A site built from helices poses a particular chemical problem. Most of its backbone hydrogen bonding is already satisfied internally, so a binder must work with the side chains, covering the greasy ones without leaving the polar ones stranded. Our example was such a surface on the signal transduction histidine kinase LytS from Clostridium beijerinckii, possibly a single domain of it, and the binder was a 126-residue nanobody.

Here is the target: MGSSHHHHHHSQGSMLNNMLITNEIKQHVDSSLDNFNQYILNGTPSKKESYNNEVILAKQKIGNLKKNSDDVNQYILRDLDNTLDSYIESSKNTISAYENKEGYVFYYDDFVAAKNIASYCDAYASTLMQNFLEANSIAYKELNRNSS

And here is the starting nanobody: QVQLQESGGGLVQAGGSLRLSCAASGNISNIMLSGWYRQAPGKERELVASITVLDVTKYADSVKGRFTISRDNAKNTVYLQMNSLKPEDTAVYYCAASLRVDPRTDRLSEDDVRYWGQGTQVTVSS

Predicted structure:
């Protein structure tokens, strides 16, 4: 009878999947910001649609990581999720002001804030990636010690 | 774990300058905000300056224009350049780090500080 009960046990497959999801979150945030910037510059409706879709995907994938992550990463994921909500608020305020034909002076602060907040999202995602990478390295060392 | 090690404190005459250093080691990639607090005898600890991973800086009103916070990522070190020092700047200075940033304010809250240095004494004589 072995001890096999372990909600905190992370397989190498689970860690690789979490690293892939984390990278996708970074890509969705970066793409959302790029589409947001292009929409404010050009007013192209497909850029607004792409911005919205990338936000939704980022939110969904953060939720996926919350299901699979340990206690330390839960705090980072909460802070990432809240930061993404702040990005959405600033970017939607900018879009609303732009669409109501308010002058650039009226929405400049929200426009700059959206860019800066997206950069904090990237910083949190980089921290998650480093944590998953370090955990995977530890698991690999333990496997090699046992297999030899 | 993160370990913070301050250096650069000491005794200096009013009008002089000091540069404090805070070297970080360990899981430093998790740090989102770094800063300096100070505590004079019999007083509450107060935020002096902070800097985010995006190099956004904030200062206490009492030190604006005299103190400069900066980072050197290659050395994992945060600096506080203190110019035009006054006797009122006499305190123990603590390096502080947080694993989060409030994106609306960019400010370091003491409640968010996860790691503290041991403190370094700065004494400014008349």
């Amino acid at each position: 009878m072995g001890s096999s009960h372990h909600h905190h046990h992370h397989s190498q497959g689970s860690m690789l999947n979490n690293m892939l999801i984390t990278n996708e979150i970074k890509q969705h945030v970066d793409s959302s910001l790029d589409n947001f910037n292009q929409y404010i510059l050009n007013g192209t409706p497909s850029k607004k649609e792409s911005y919205n879709n990338e936000v939704i995907l980022a939110k969904q994938k953060i939720g996926n990581l919350k299901k699979n992550s340990d206690d330390v990463n839960q705090y980072i994921l909460r802070d990432l999720d809240n930061t993404l909500d702040s990005y959405i608020e600033s970017s939607k305020n900018t879009i609303s002001a732009y669409e109501n034909k308010e002058g650039y002076v009226f929405y400049y602060d929200d426009f700059v804030a959206a860019k800066n907040i997206a950069s904090y999202c990237d910083a949190y995602a980089s921290t998650l990636m480093q944590n998953f990478l370090e955990a995977n390295s530890i698991a690999y060392k333990e496997l090699n010690r046992n297999s030899s | 774990q993160v370990q913070l090690q301050e250096s650069g404190g000491g005794l200096v005459q009013a009008g002089g300058s000091l540069r404090l250093s805070c070297a970080a080691s360990g899981n430093i990639s998790n740090i989102m905000l770094s800063g300096w607090y100070r505590q004079a005898p019999g007083k509450e600890r107060e935020l002096v300056a902070s800097i985010t991973v995006l190099d956004v800086t904030k200062y206490a009103d009492s030190v604006k224009g005299r103190f400069t916070i900066s980072r050197d990522n290659a050395k994992n070190t945060v600096y506080l350049q203190m110019n035009s020092l006054k006797p009122e700047d006499t305190a123990v200075y603590y390096c502080a780090a947080s694993l989060r940033v409030d994106p609306r304010t960019d400010r370091l809250s003491e409640d968010d500080v996860r790691y503290w240095g041991q403190g370094t004494q700065v004494t400014v004589s008349s």

Residues were numbered sequentially along each chain, with no antibody numbering scheme. Nothing was measured: the structures were predicted, and every change in binding came from a model's scoring of the predicted interface. Each design added one mutation to the parent sequence, meaning the best one so far.

We began with M32L, in the binder's first loop, CDR1. The starting nanobody had no reliable placement on the target, so Met32 had no contacts to report. The design ranked worse. Its placement was just as uncertain, which left no structural explanation.

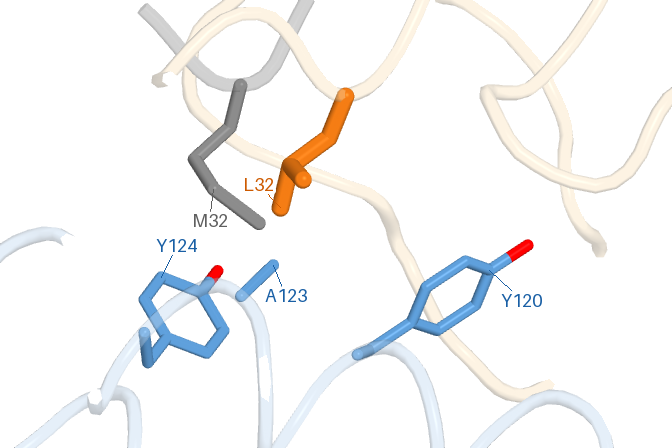
M32L beside the target's Tyr120, Ala123 and Tyr124, with the old side chain gray, the new one orange and target residues blue. In every panel, a dashed line is a polar contact in that particular model; the discussion ignores those that don't recur across predictions.

N30V exchanged a polar CDR1 amide, also without known partners, for a small branched hydrocarbon. Predicted binding was weaker. Again no trustworthy complex emerged to tell us why.

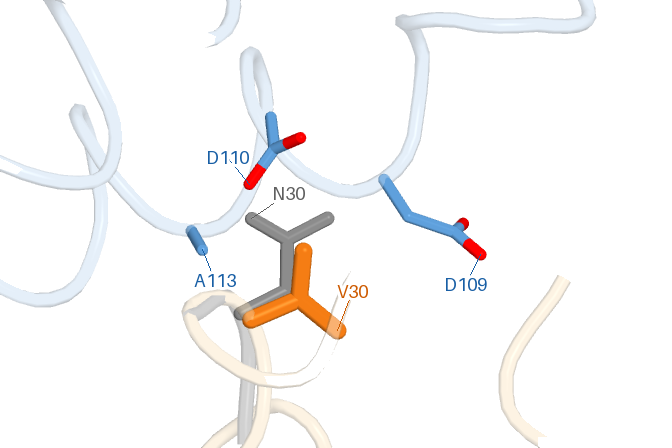
N30V near the target's Asp109, Asp110 and Ala113, with the old binder laid onto the new pose.

Next door, S29F put an aromatic ring in place of a serine whose contacts were likewise unknown. This design was superior by the score and became the parent sequence. Now there was an interface to read: Phe29 lay against the target's Gln130, and its backbone hydrogen-bonded to Thr127. A serine backbone could make that bond too, so the ring probably helped by adding contact surface and settling the loop.

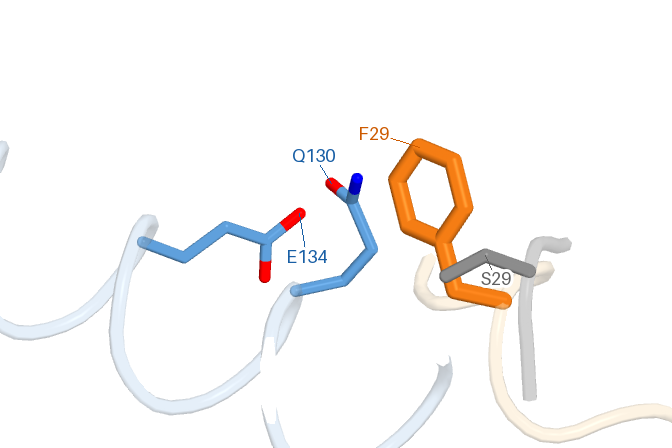
S29F with the target's Gln130 and Glu134.

In that parent, the binder's Asn30 rested on the target's Thr127, and N30R made it long and positively charged. The design ranked worse. The model could no longer place the nanobody with confidence; perhaps the charge found no suitable partner on this mostly neutral patch.

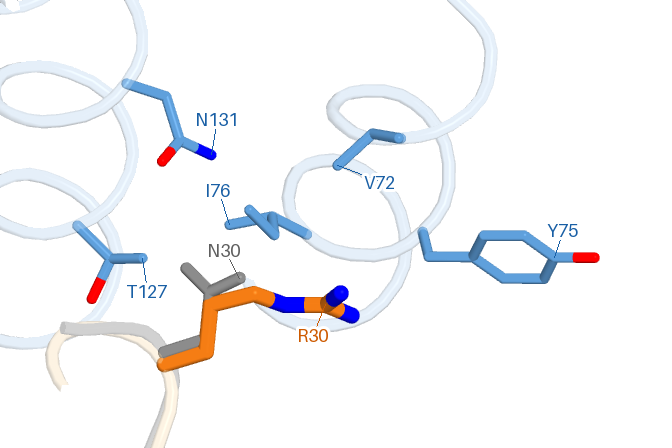
N30R among the target's Val72, Tyr75, Ile76, Thr127 and Asn131.

M32I altered a CDR1 methionine that now nestled against the target's Ala123 and Tyr124. Predicted binding was far weaker, and the pose became unreliable. Isoleucine and leucine are both hydrophobic but branched, so the two results suggested a need for methionine's slender, flexible chain, although leucine was tried only before a pose existed.

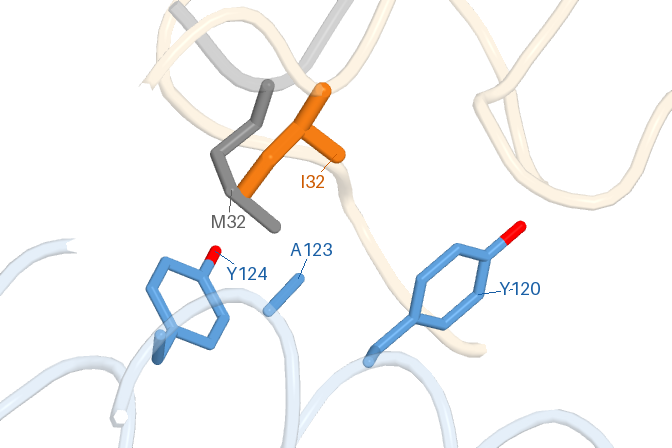
M32I with the target's Tyr120, Ala123 and Tyr124.

N30W brought a large indole to the position where asparagine leaned on the target's Thr127. The ranking hardly moved, and we kept the parent. Trp30 reached the target's Val72 and hydrogen-bonded to Asn131, so there was apparently room for bulk, but the new contacts seemed only to replace what asparagine offered.

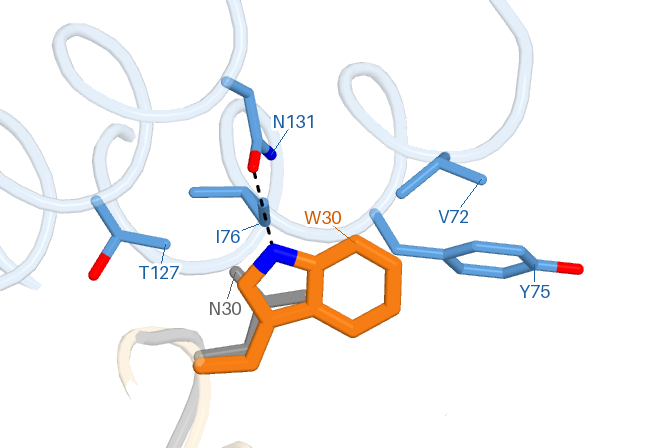
N30W among the target's Val72, Tyr75, Ile76, Thr127 and Asn131.

Over in CDR2, T52K replaced a threonine that both touched and hydrogen-bonded to the target's Tyr120. By the score, this design was far inferior. No dependable complex remained. Threonine holds a hydroxyl and a methyl close to the backbone, and a long, charged lysine probably could not reproduce that short-range fit.

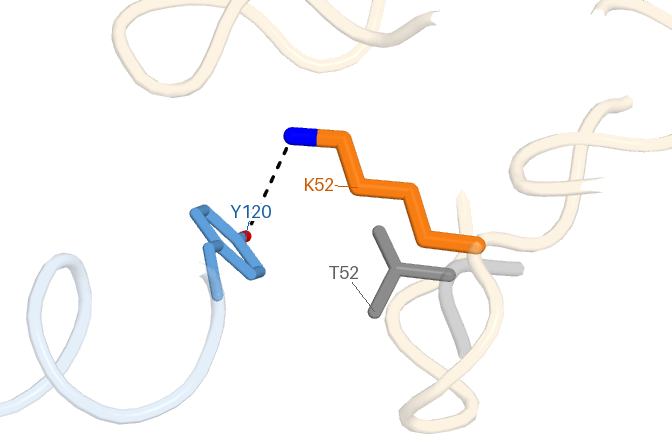
T52K beside the target's Tyr120.

The binder's Asp106, in CDR3, also lay against the target's Tyr120 and hydrogen-bonded to it. D106E kept the charge and added one methylene. Predicted binding was stronger, and we carried the mutation forward. Glu106 preserved both interactions and added a hydrogen bond to the target's Asn116, while the binder's Pro103 came into contact with Tyr120. The extra reach may have let the loop sit more closely around the ring.

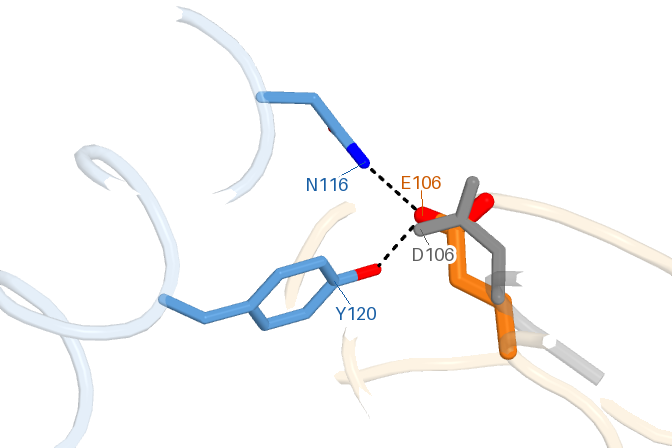
D106E with the target's Asn116 and Tyr120.

P103V then changed that CDR3 proline, which touched the target's Thr83, Ile117 and Tyr120. It ranked better and gave us a new parent sequence. Val103 kept Ile117 and Tyr120 but gave up Thr83, so added contacts did not explain the gain. Possibly valine offered a similarly compact hydrophobic surface with a less constrained backbone.

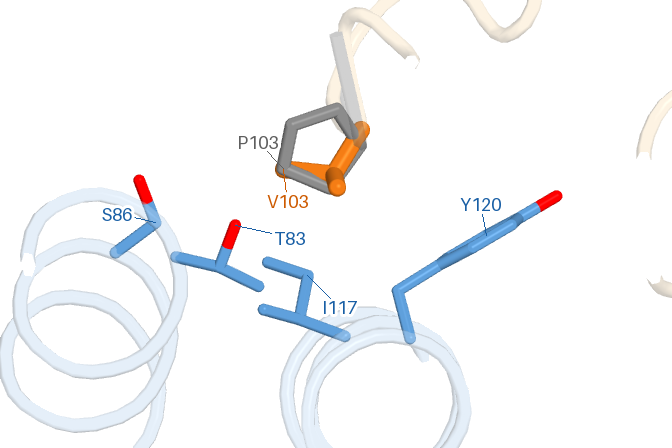
P103V with the target's Thr83, Ser86, Ile117 and Tyr120.

Back in CDR1, S34M enlarged a serine that had no consistent contact with the target. The result was far weaker predicted binding, with the placement no longer secure. Target contacts could not account for this, but methionine may have crowded the nanobody's own loops.

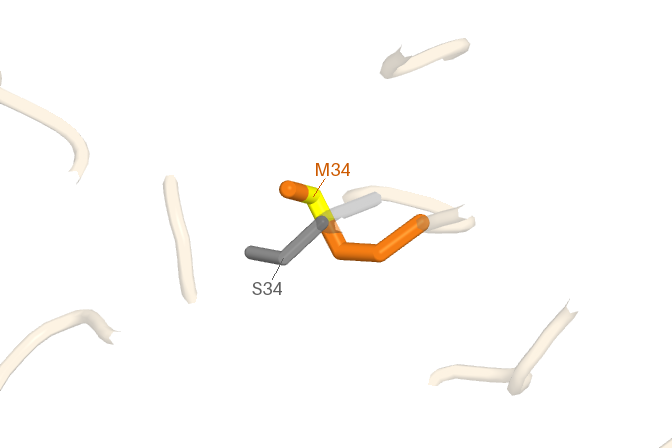
S34M, with no target residue close enough to be drawn.

By now the binder's Asn30 was hydrogen-bonded to the target's Asn131 as well as resting on Thr127. N30L substituted a nonpolar side chain of similar size. The two designs were about level, and the parent stayed. Leu30 only grazed the target's Ile76 and Thr127, which suggested that the amide's hydrogen bond was dispensable. This position had accepted leucine and tryptophan, though not arginine or, in the starting sequence, valine.

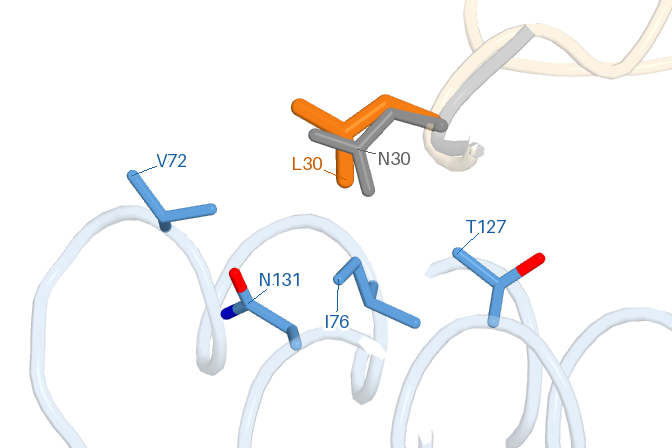
N30L with the target's Val72, Ile76, Thr127 and Asn131.

S109R placed a positive charge in CDR3, where the serine had no regular partner on the target. Predicted binding was essentially unchanged, so we did not keep it. Arginine found no lasting partner either, as one would expect of a position outside the interface.

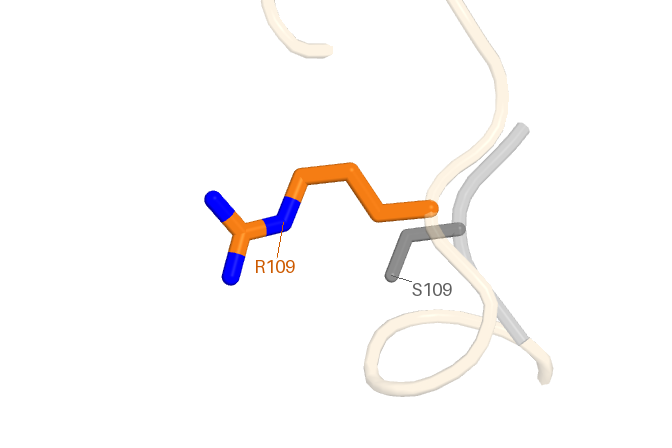
S109R, with no target residue close enough to be drawn.

N27G removed the side chain from a CDR1 asparagine that just brushed the target's Asn131 and Glu134. This design ranked far worse, and confidence in the pose was lost. Such faint contacts hardly explained so large a drop. Glycine frees the backbone, and it may have loosened the loop carrying Phe29 and Met32.

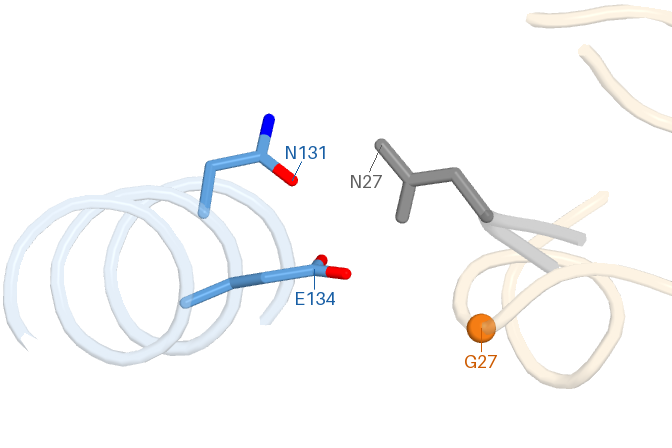
N27G near the target's Asn131 and Glu134, with the variant laid onto the earlier design's pose.

R104H shortened a CDR3 arginine that formed a salt bridge with the target's Glu89 and hydrogen bonds to Ser90 and the backbone of Ser86. The score could scarcely separate it from the parent, which we retained. Yet His104 kept only a glancing contact with Ser86. Those polar interactions apparently counted for little, perhaps because water competes well for such groups.

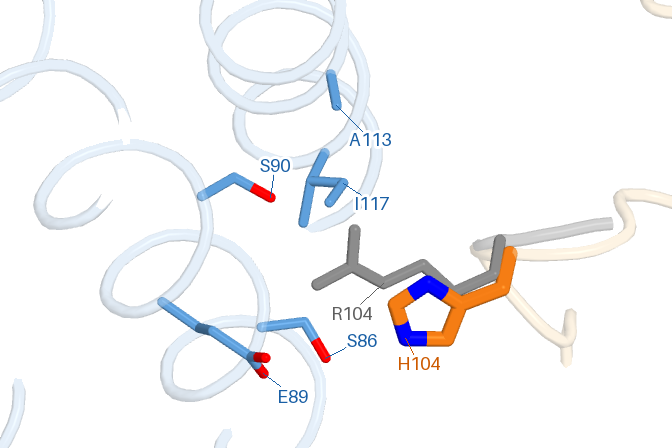
R104H with the target's Ser86, Glu89, Ser90, Ala113 and Ile117.

V103Y put a phenol where the CDR3 valine sat against the target's Ile117 and Tyr120. It proved far inferior by the score. Tyr103 still touched Ile117, and it met and hydrogen-bonded to the target's Ser86, but it lost Tyr120. The binder's Arg104 also lost its hydrogen bonds to Ser86 and Ser90. Since histidine had shed those at little cost, the likelier trouble was a ring too large for the space that proline and valine had occupied beside Tyr120.

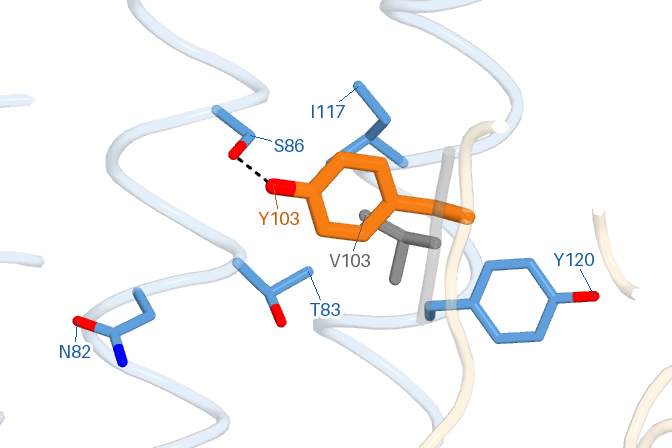
V103Y with the target's Asn82, Thr83, Ser86, Ile117 and Tyr120.

The best design therefore combined S29F, D106E and P103V. It ranked far better than the start, although its predicted interface was only moderately confident.

Here is its sequence: QVQLQESGGGLVQAGGSLRLSCAASGNIFNIMLSGWYRQAPGKERELVASITVLDVTKYADSVKGRFTISRDNAKNTVYLQMNSLKPEDTAVYYCAASLRVDVRTERLSEDDVRYWGQGTQVTVSS

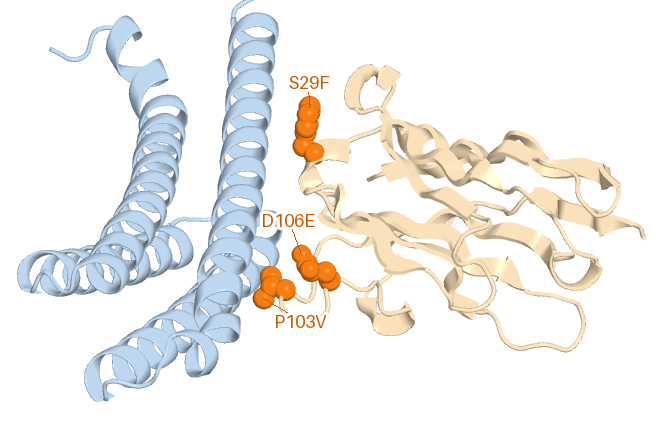
The whole final complex, with the target pale blue, the binder pale orange and the side chains that differ from the start as orange spheres.

So what did this target want? The predictions favored a close fit around its Tyr120, which was surrounded by the binder's Thr52, Val53, Leu54, Val101, Val103 and Glu106. They preferred threonine to lysine at 52, compact valine at 103, and the longer acid at 106, whose hydrogen bond to Tyr120 persisted in the final model while the one to Asn116 did not. Further along the helix, they favored flexible Met32 against the target's Ala123 and Tyr124, and aromatic Phe29 against its Gln130. The binder's Val53, Leu54 and Val101 were never varied, nor was Arg100, which paired with the target's Asp79, so their importance remained untested.

Binder positions 30, 104 and 109 allowed some substitution, without predicted gain. The predictions argued against branching at 32, a long positive side chain at 30 or 52, a bulky ring at 103, methionine at 34 and glycine at 27. Above all, they favored side chains sized to fit around the target's tyrosines, on loops left able to hold their shape.